Interviewer: The target is a nucleotidyl transferase AbiEii/AbiGii toxin family protein, or possibly one domain of it: MKKSIFEKQVRDKSKETGLHIQEVQNLFAMERLLYSLSQTNYKEHFILKGGFLLTTKHGLQLRSTVDIDFTFKNAPLTVKSMKDMIVKANQYLDENEKITLNRLEETREHFEYSGYSARLTYHLDRSHYDFKIDVTTGEDLIDMNYSETIKALFGNDLIEIYSYSSEQIIADKFYTMIAYGSYDDTNSRMKDYYDMYMLNRMYSNLNYTDIVQAINKTMQQRNEMIHYKQYDQIIDYLSQSENQHRHWERYQDKTPYASDISFVEVMAEIKSVNQKIVEVEENRNN

The starting minibinder is: MRIRLKRPLSPFVVAKTRRYLSELEPSDARLVVEFRDGDSRYAVQDRRLFFLRNGEWVAVGREV

Co-folded model of the target and the binder:
Amino acid sequence: MKKSIFEKQVRDKSKETGLHIQEVQNLFAMERLLYSLSQTNYKEHFILKGGFLLTTKHGLQLRSTVDIDFTFKNAPLTVKSMKDMIVKANQYLDENEKITLNRLEETREHFEYSGYSARLTYHLDRSHYDFKIDVTTGEDLIDMNYSETIKALFGNDLIEIYSYSSEQIIADKFYTMIAYGSYDDTNSRMKDYYDMYMLNRMYSNLNYTDIVQAINKTMQQRNEMIHYKQYDQIIDYLSQSENQHRHWERYQDKTPYASDISFVEVMAEIKSVNQKIVEVEENRNN
Amino acid sequence: MRIRLKRPLSPFVVAKTRRYLSELEPSDARLVVEFRDGDSRYAVQDRRLFFLRNGEWVAVGREV
């Protein structure tokens, strides 16, 4: 990677998005890991998810992130496998580039499955840029081998990776909203509401049968069953909650790309998602 | 100075420490591996075990 190309791409992206240079440098470093990982035998084991995946789908102007999230599948996730992934990824970087693994923190103690939060450094010549990745295990995905080609955020390269489908993302976020909402109205994960809003509006051909299947797998894995006949009541409760409205307004204040989407609008879209889910469930049970 | 714990390390902490030491090589001296046991936080670096106390990492007993 020529330093001048890195500097140009970072400056151009910073001007395009309004993000600070340091944030853009960190995103570049994350993408260099993703690019190199995609060429290794770990490609099929590290399933891209979360904010970075959504950034590739929506663009930096409509979604930003501070780290990369993966689900690790079909192999043991250990300190050795994390180290080996970085060693192999470095083989696909240029000779003036290097990624070092500095810190691993276990994210699930006393569970059957463990995960890691990793702190890494991207080195380009004598410069260095720190970033984080989060890796979890034990998730039961409907599309285990879903492969897609994404356009790199920097430059014009194509990256072939394994990732969560839009259906899986909606299913996970919907389940989380319902699960918390079944107890009370204190859930503050408003980025999940935004992500469901954006995904359901962007894609007219979502497979709601797959969404329902993914929700049901998550309920079985979590051993917390919420019957679909309760969904309307839970969503109506959340829609009428002053506490939920205040959480959304705080999210809007911190999130420029959500500032023009009212709580009424986001909940109307979530109700549309719910109606499609319930329709599939009623057809399956009737 | 090393800080002595008032009670022995739990079997869980001992097992985790031994596992991570077996996965780390001398070239990994700078890599920090953190884990928890309940509210207690531990880290392994350079073949040593550390305990988080009052915002500081302190070595546990003698050098490993």
């Amino acid at each position: 990677m020529k330093k001048s190309i890195f500097e140009k791409q970072v400056r151009d992206k910073s001007k395009e998005t309004g993000l600070h240079i340091q944030e853009v440098q960190n995103l570049f470093a994350m993408e260099r890991l993703l690019y190199s990982l995609s060429q290794t035998n770990y490609k099929e084991h590290f399933i891209l998810k979360g904010g970075f995946l959504l950034t590739t789908k929506h663009g930096l102007q409509l979604r930003s992130t501070v780290d990369i999230d993966f689900t690790f599948k079909n192999a043991p996730l250990t300190v050795k496998s994390m180290k080996d992934m970085i060693v192999k990824a470095n083989q696909y970087l240029d000779e003036n580039e290097k990624i070092t693994l500095n810190r691993l923190e276990e994210t699930r103690e006393h569970f059957e499955y463990s995960g890691y939060s990793a702190r890494l450094t991207y080195h380009l010549d004598r410069s260095h840029y720190d970033f984080k990745i989060d890796v979890t295990t034990g998730e039961d995905l409907i599309d285990m081998n879903y492969s897609e080609t994404i356009k790199a955020l920097f430059g014009n390269d194509l990256i072939e990776i394994y990732s969560y489908s839009s259906e899986q993302i909606i299913a996970d976020k919907f389940y989380t909203m319902i699960a918390y909402g079944s107890y009370d109205d204190t859930n503050s994960r408003m980025k999940d509401y935004y992500d469901m809003y954006m995904l359901n509006r962007m894609y007219s051909n979502l497979n709601y049968t797959d969404i329902v299947q993914a929700i049901n797998k998550t309920m079985q894995q979590r051993n917390e069953m919420i019957h679909y006949k309760q969904y309307d009541q839970i969503i109506d409760y959340l829609s009428q909650s002053e506490n939920q409205h205040r959480h959304w307004e705080r999210y809007q204040d911190k999130t420029p790309y959500a500032s023009d989407i009212s709580f009424v609008e986001v909940m109307a879209e979530i109700k549309s998602v719910n109606q499609k889910i319930v329709e599939v469930e009623e057809n399956r049970n009737n | 100075m090393r800080i002595r714990l008032k009670r022995p390390l739990s079997p869980f902490v001992v097992a985790k420490t031994r596992r991570y030491l077996s996965e780390l090589e001398p070239s990994d001296a700078r890599l920090v591996v953190e884990f928890r046991d309940g509210d207690s936080r531990y880290a392994v670096q350079d073949r040593r075990l550390f305990f988080l106390r009052n915002g500081e990492w302190v070595a546990v007993g003698r050098e490993v």

Designer: All structures and binding outcomes here are predicted, not measured.

Interviewer: What happens in the first step, with p.Asp28Lys and p.Arg36Glu in the binder?

Designer: They are expected to hurt badly. Binder loop residue Asp28 forms a salt bridge with target Lys83, and Arg36 rests against target Glu109. The variant has no reliable placement, but both reversals would bring like charges together, a plausible cause. The starting sequence remains the working design.

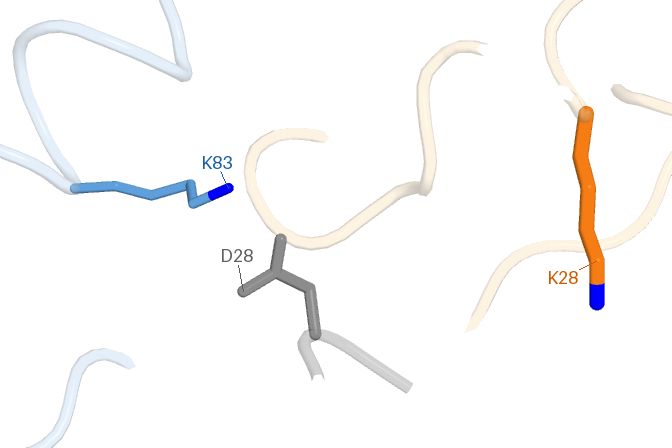
p.Asp28Lys near target Lys83, overlaid on the earlier pose, with the old side chain gray, the new orange and target residues blue. These views use one predicted model apiece and draw its polar contacts as dashes; the text follows the consensus of the predictions, so the two can differ.

Interviewer: What about p.Ile3Leu, p.Lys6Phe and p.Glu34Ile?

Designer: These are expected to help, and they enter the working design. Binder positions 3 and 6 make no lasting target contact before or after. On the second strand, Ile34 keeps glutamate's backbone hydrogen bonds to target Leu104 and Glu106 and its packing against Arg103 and Glu105. The salt bridge to target Arg103 goes, as does binder Val32's packing there, but so does a like-charge pairing with target Glu105. That relief may explain the gain, though no substitution is isolated.

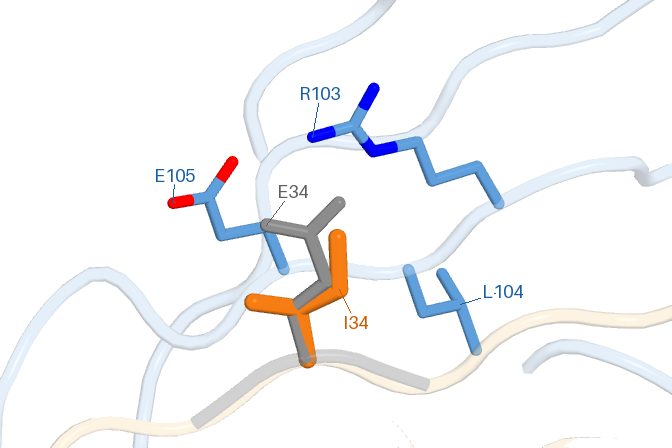
p.Glu34Ile beside target Arg103, Leu104 and Glu105.

Interviewer: And p.Tyr20Gln, p.Asp28Thr and p.Phe35Lys?

Designer: They are expected to hurt greatly. On the binder's helix, Tyr20 lies against target Val79 and Glu106 and hydrogen-bonds to Glu106 and Tyr116. Binder Phe35 also meets Glu106. No dependable complex emerges, perhaps because both aromatic rings disappear along with Asp28's charge. The substitutions are dropped.

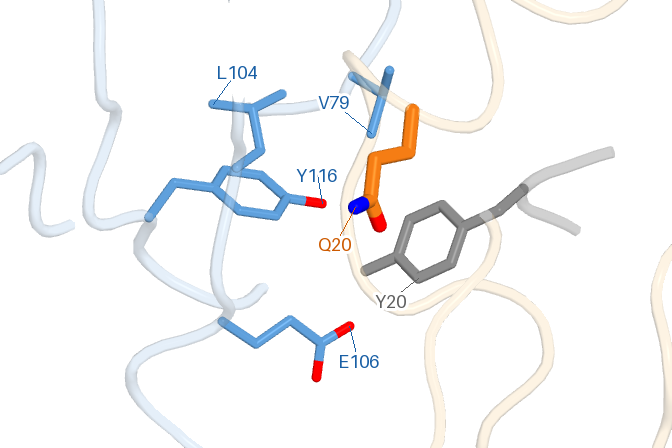
p.Tyr20Gln, overlaid on the earlier pose, near target Val79, Glu106 and Tyr116.

Interviewer: How do p.Arg19Leu and p.Leu31Lys fare?

Designer: The pair is expected to hurt severely and is discarded. Binder Arg19 only grazes the target, whereas loop residue Leu31 nestles among target Lys83, Leu101, Asn102 and Arg103. The variant's position is uncertain, but lysine would put a positive charge between basic side chains, where leucine probably fits better.

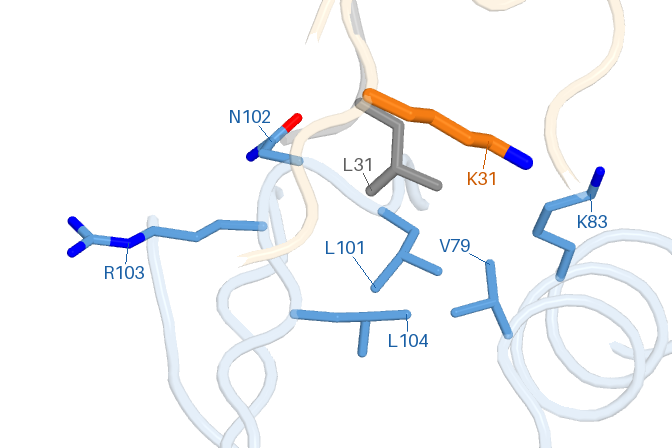
p.Leu31Lys, overlaid on the earlier pose, among target Lys83, Leu101, Asn102 and Arg103.

Interviewer: What of p.Tyr20Leu, p.Phe35Arg and p.Gly38His?

Designer: They are expected to hurt a great deal, so none stays. Leucine cannot supply Tyr20's side-chain hydrogen bonds, and arginine replaces the ring against target Glu106. Binder Gly38 merely brushes target Glu109 and His110, though its loop may need glycine's flexibility. Without a trustworthy complex, these explanations remain guesses.

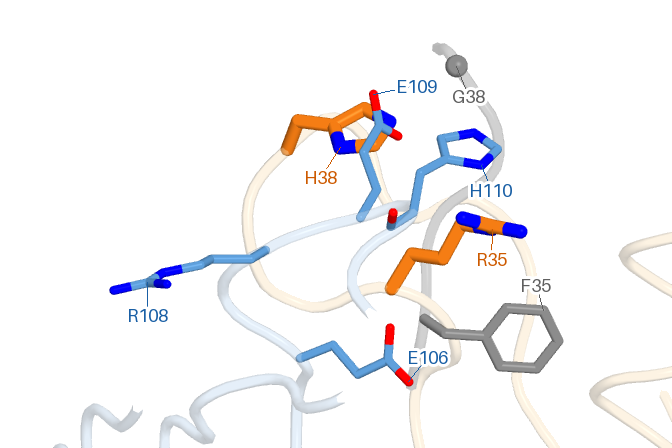
p.Phe35Arg and p.Gly38His, overlaid on the earlier pose, near target Glu106, Glu109 and His110.

Interviewer: And p.Tyr20Val, p.Glu23Ser and p.Ile34Leu?

Designer: This step is expected to hurt sharply and is set aside. Val20 hardly reaches target Val79 and loses tyrosine's hydrogen bonds. Ser23, also helical, loses glutamate's hydrogen bonds to the backbone of target Val79 and Lys80, and binder Lys16 stops packing against target Glu106. Leu34 retains isoleucine's contacts, so the helix changes are the likelier cause.

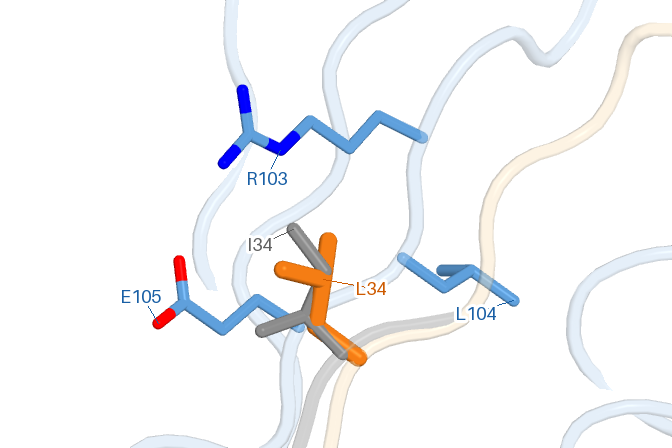
p.Ile34Leu beside target Arg103, Leu104 and Glu105.

Interviewer: What do p.Leu24Ala and p.Arg41Val do?

Designer: They are expected to hurt heavily, and neither is kept. On the third strand, Val41 loses arginine's salt bridge to target Glu105. Binder Leu24 only skims target Val79 and Lys83, and alanine skims just Lys83. Yet neighboring Glu23 loses its hold on target Val79 and Lys80, suggesting that leucine helps position the helix end.

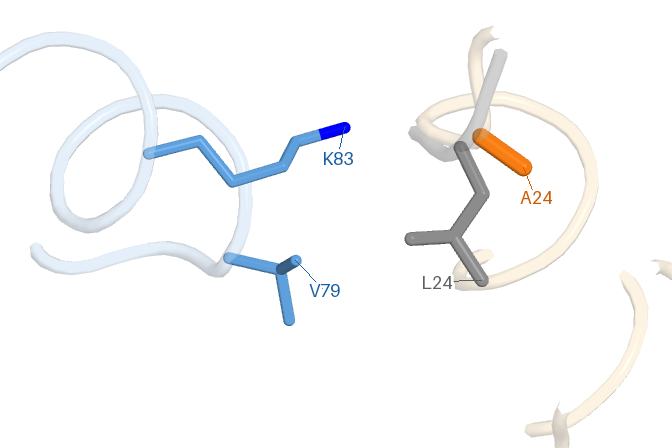
p.Leu24Ala near target Val79 and Lys83.

Interviewer: How about p.Lys16His, p.Glu23Val and p.Ile34Met?

Designer: These are expected to hurt, leaving the working design unchanged. On the helix, His16 trades lysine's salt bridge with target Glu106 for a hydrogen bond. Val23 still touches target Val79, but its side chain cannot hydrogen-bond to the backbone there. Met34 preserves the strand contacts, which points toward the polar losses.

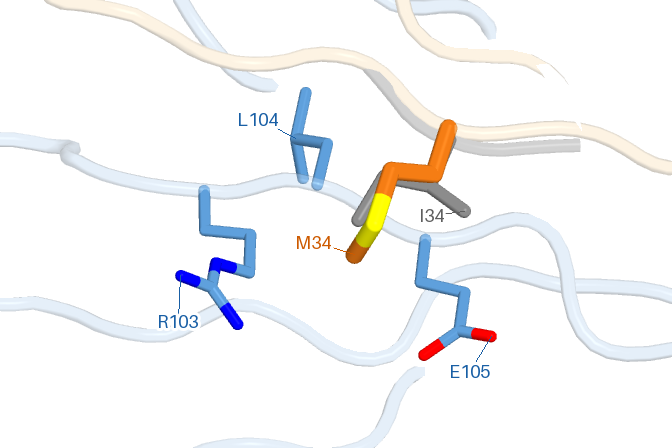
p.Ile34Met beside target Arg103, Leu104 and Glu105.

Interviewer: And p.Lys16Asp with p.Leu31His?

Designer: Together they are expected to hurt badly, and both are dropped. The binder cannot be placed with confidence. Aspartate would probably repel target Glu106, lysine's former partner, while histidine brings a polar ring into leucine's niche by target Leu101.

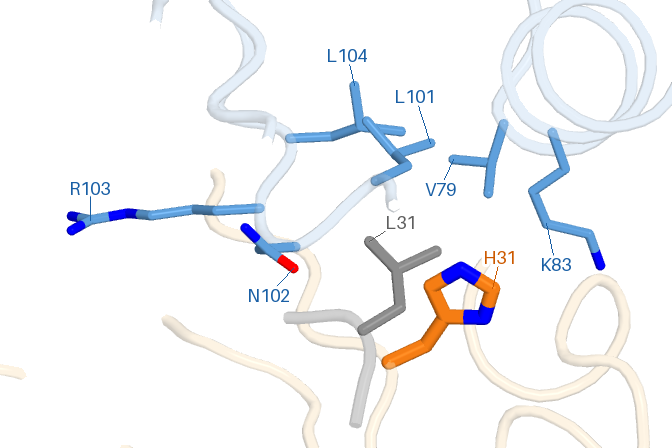
p.Leu31His, overlaid on the earlier pose, among target Lys83, Leu101, Asn102 and Arg103.

Interviewer: What comes of p.Arg19Tyr, p.Glu23Tyr and p.Arg30Ile?

Designer: The combination is expected to hurt greatly and is rejected. Both binder arginines make only glancing contact, while Glu23 hydrogen-bonds to the backbone at the start of a target helix, a setting that suits a carboxylate. Tyrosine may spoil that fit, although no reliable arrangement shows the new contacts.

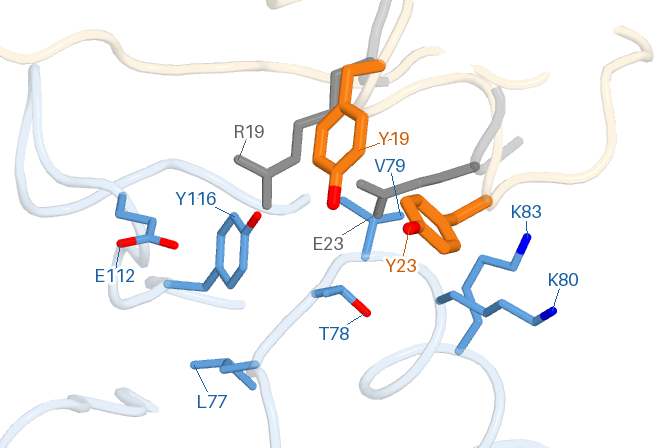
p.Glu23Tyr and p.Arg19Tyr, overlaid on the earlier pose, near target Thr78, Val79, Lys80 and Glu112.

Interviewer: What about p.Val32Asn and p.Ile34Arg?

Designer: They are expected to hurt severely, so the working design stands. Binder Val32 pairs its backbone with target Asn102 and Leu104, and Ile34 continues that pairing. The variant finds no convincing placement. Beta-branched residues favor strands, so replacing both may destabilize this edge, and Arg34 might also repel target Arg103.

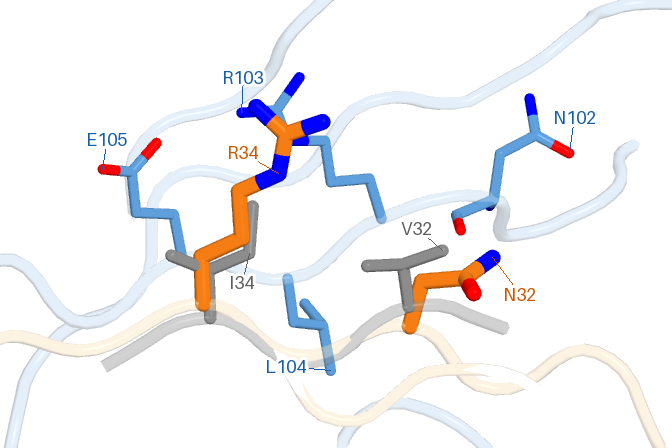
p.Ile34Arg and p.Val32Asn, overlaid on the earlier pose, along target Asn102 to Glu105.

Interviewer: And p.Asp28Thr, p.Phe35Ile and p.Arg36Tyr?

Designer: This set is expected to hurt a lot and is not retained. Threonine cannot form the salt bridge to target Lys83, and isoleucine lacks the flat ring that meets target Glu106. Binder Arg36 now scarcely reaches target Glu109, so it seems less important, but the new interface is too uncertain to tell.

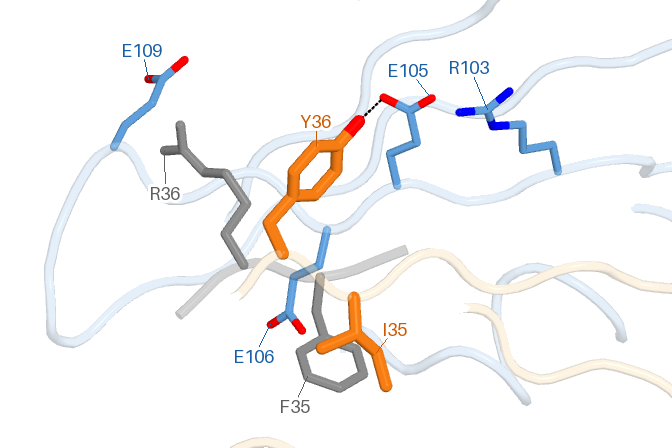
p.Arg36Tyr and p.Phe35Ile, overlaid on the earlier pose, near target Glu105, Glu106 and Glu109.

Interviewer: How do p.Leu24Tyr, p.Ile34Gln and p.Arg36Tyr turn out?

Designer: They are expected to hurt sharply and are discarded. Gln34 exchanges packing against target Arg103 for a hydrogen bond, Tyr36 gains one to target Glu105, and Tyr24 only brushes target Lys83. Meanwhile, binder Glu23 packs against target Lys80 instead of bonding to its backbone, and binder Lys16 loses packing against target Glu106. The new bonds apparently fail to compensate, though the contacts don't fully explain so large a drop.

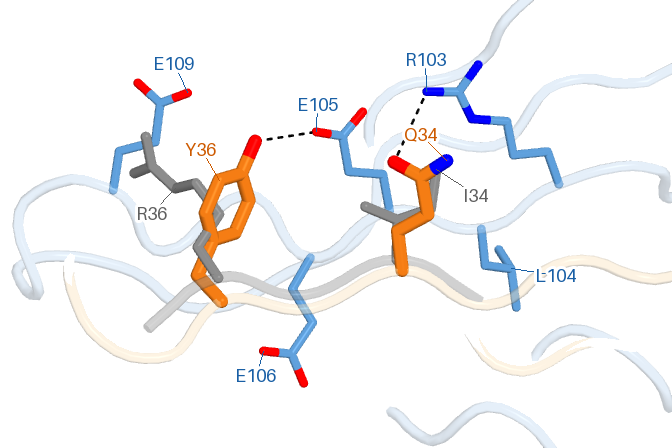
p.Ile34Gln and p.Arg36Tyr beside target Arg103, Glu105 and Glu109.

Interviewer: And p.Phe12Trp with p.Glu23Met?

Designer: That pair is expected to hurt, and neither carries forward. At binder helix position 12, either ring leans on target His110. Met23 keeps the packing against target Val79 and its own backbone bond to target Lys83, but loses the carboxylate's hydrogen bonds. As with valine, that loss is a plausible cause.

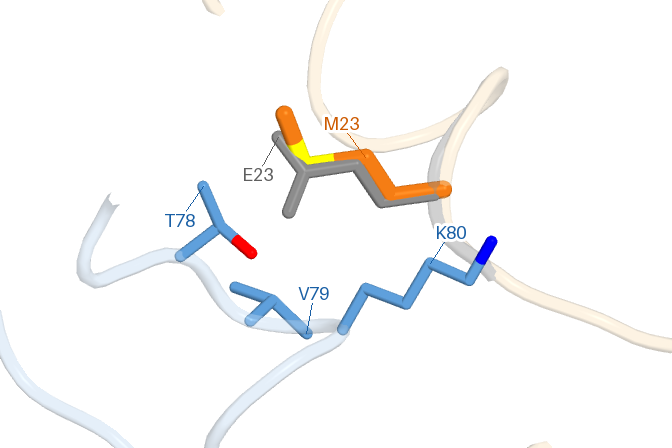
p.Glu23Met near target Thr78, Val79 and Lys80.

Interviewer: What happens with p.Arg19Glu, p.Leu31Met and p.Phe35Met?

Designer: They are expected to hurt heavily, and none is kept. Binder Arg19 only grazes target Leu77, Thr78 and Glu112, but glutamate there might repel Glu112. Flexible methionines may fit less snugly than Leu31 beside target Leu101 or Phe35 against target Glu106. The variant lacks a dependable placement, so the cause stays uncertain.

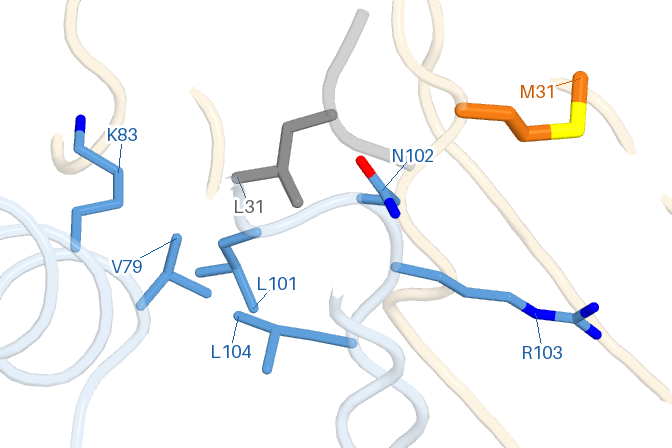
p.Leu31Met, overlaid on the earlier pose, among target Lys83, Leu101, Asn102 and Arg103.

Interviewer: What about p.Phe12Tyr and p.Glu56Arg?

Designer: They are expected to help, and both join the working design. Tyr12 gives up phenylalanine's packing against target His110 and only grazes target Glu106. Position 56, on the binder's fifth strand, has no persistent target contact either way. The contacts don't explain this gain, and neither substitution can take sole credit.

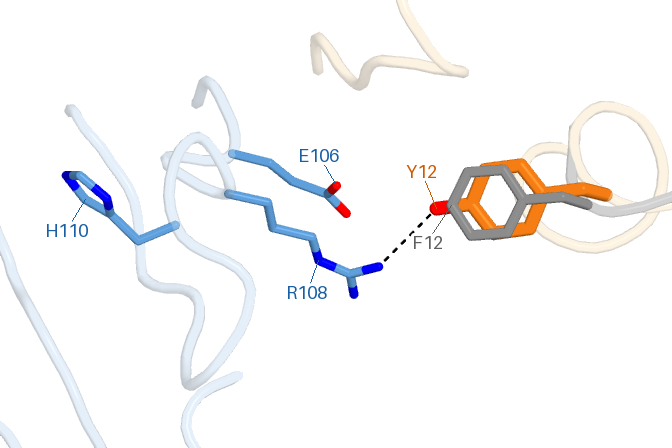
p.Phe12Tyr near target Glu106, Arg108 and His110.

Interviewer: Which design comes out best overall?

Designer: The one carrying p.Ile3Leu, p.Lys6Phe, p.Phe12Tyr, p.Glu34Ile and p.Glu56Arg. It is predicted to be far better than the start, with a confidently modelled interface: MRLRLFRPLSPYVVAKTRRYLSELEPSDARLVVIFRDGDSRYAVQDRRLFFLRNGRWVAVGREV

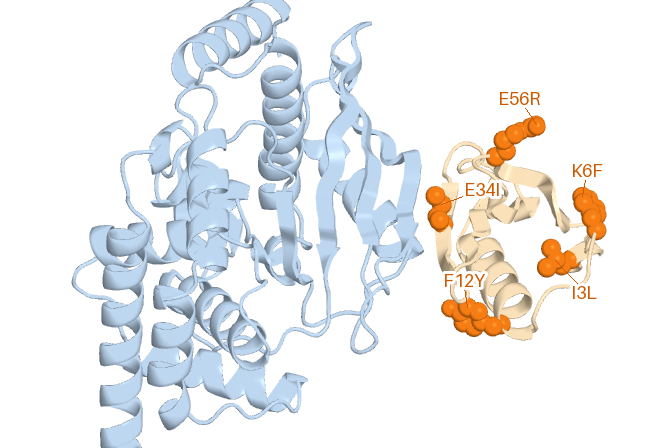
The final complex, with the target pale blue, the binder pale orange and side chains that differ from the start as orange spheres.

Interviewer: What does this target want from a binder?

Designer: The predictions favor a strand paired with the target's backbone from Asn102 to Glu106, with beta-branched hydrophobic residues at binder positions 32 to 34, flanked by Leu31 and aromatic Phe35. On the helix, they favor Tyr20, whose ring packs while its hydroxyl hydrogen-bonds, and Glu23 against the backbone of target Val79 and Lys80, perhaps supported by binder Leu24. They also favor complementary charges, with binder Lys16, Asp28 and Arg41 facing target Glu106, Lys83 and Glu105, respectively.

They disfavor reversing or removing those charges, shrinking Tyr20, replacing Glu23, or making positions 31, 32 and 34 polar. Because the substitutions come in groups, each preference for a single position remains an inference.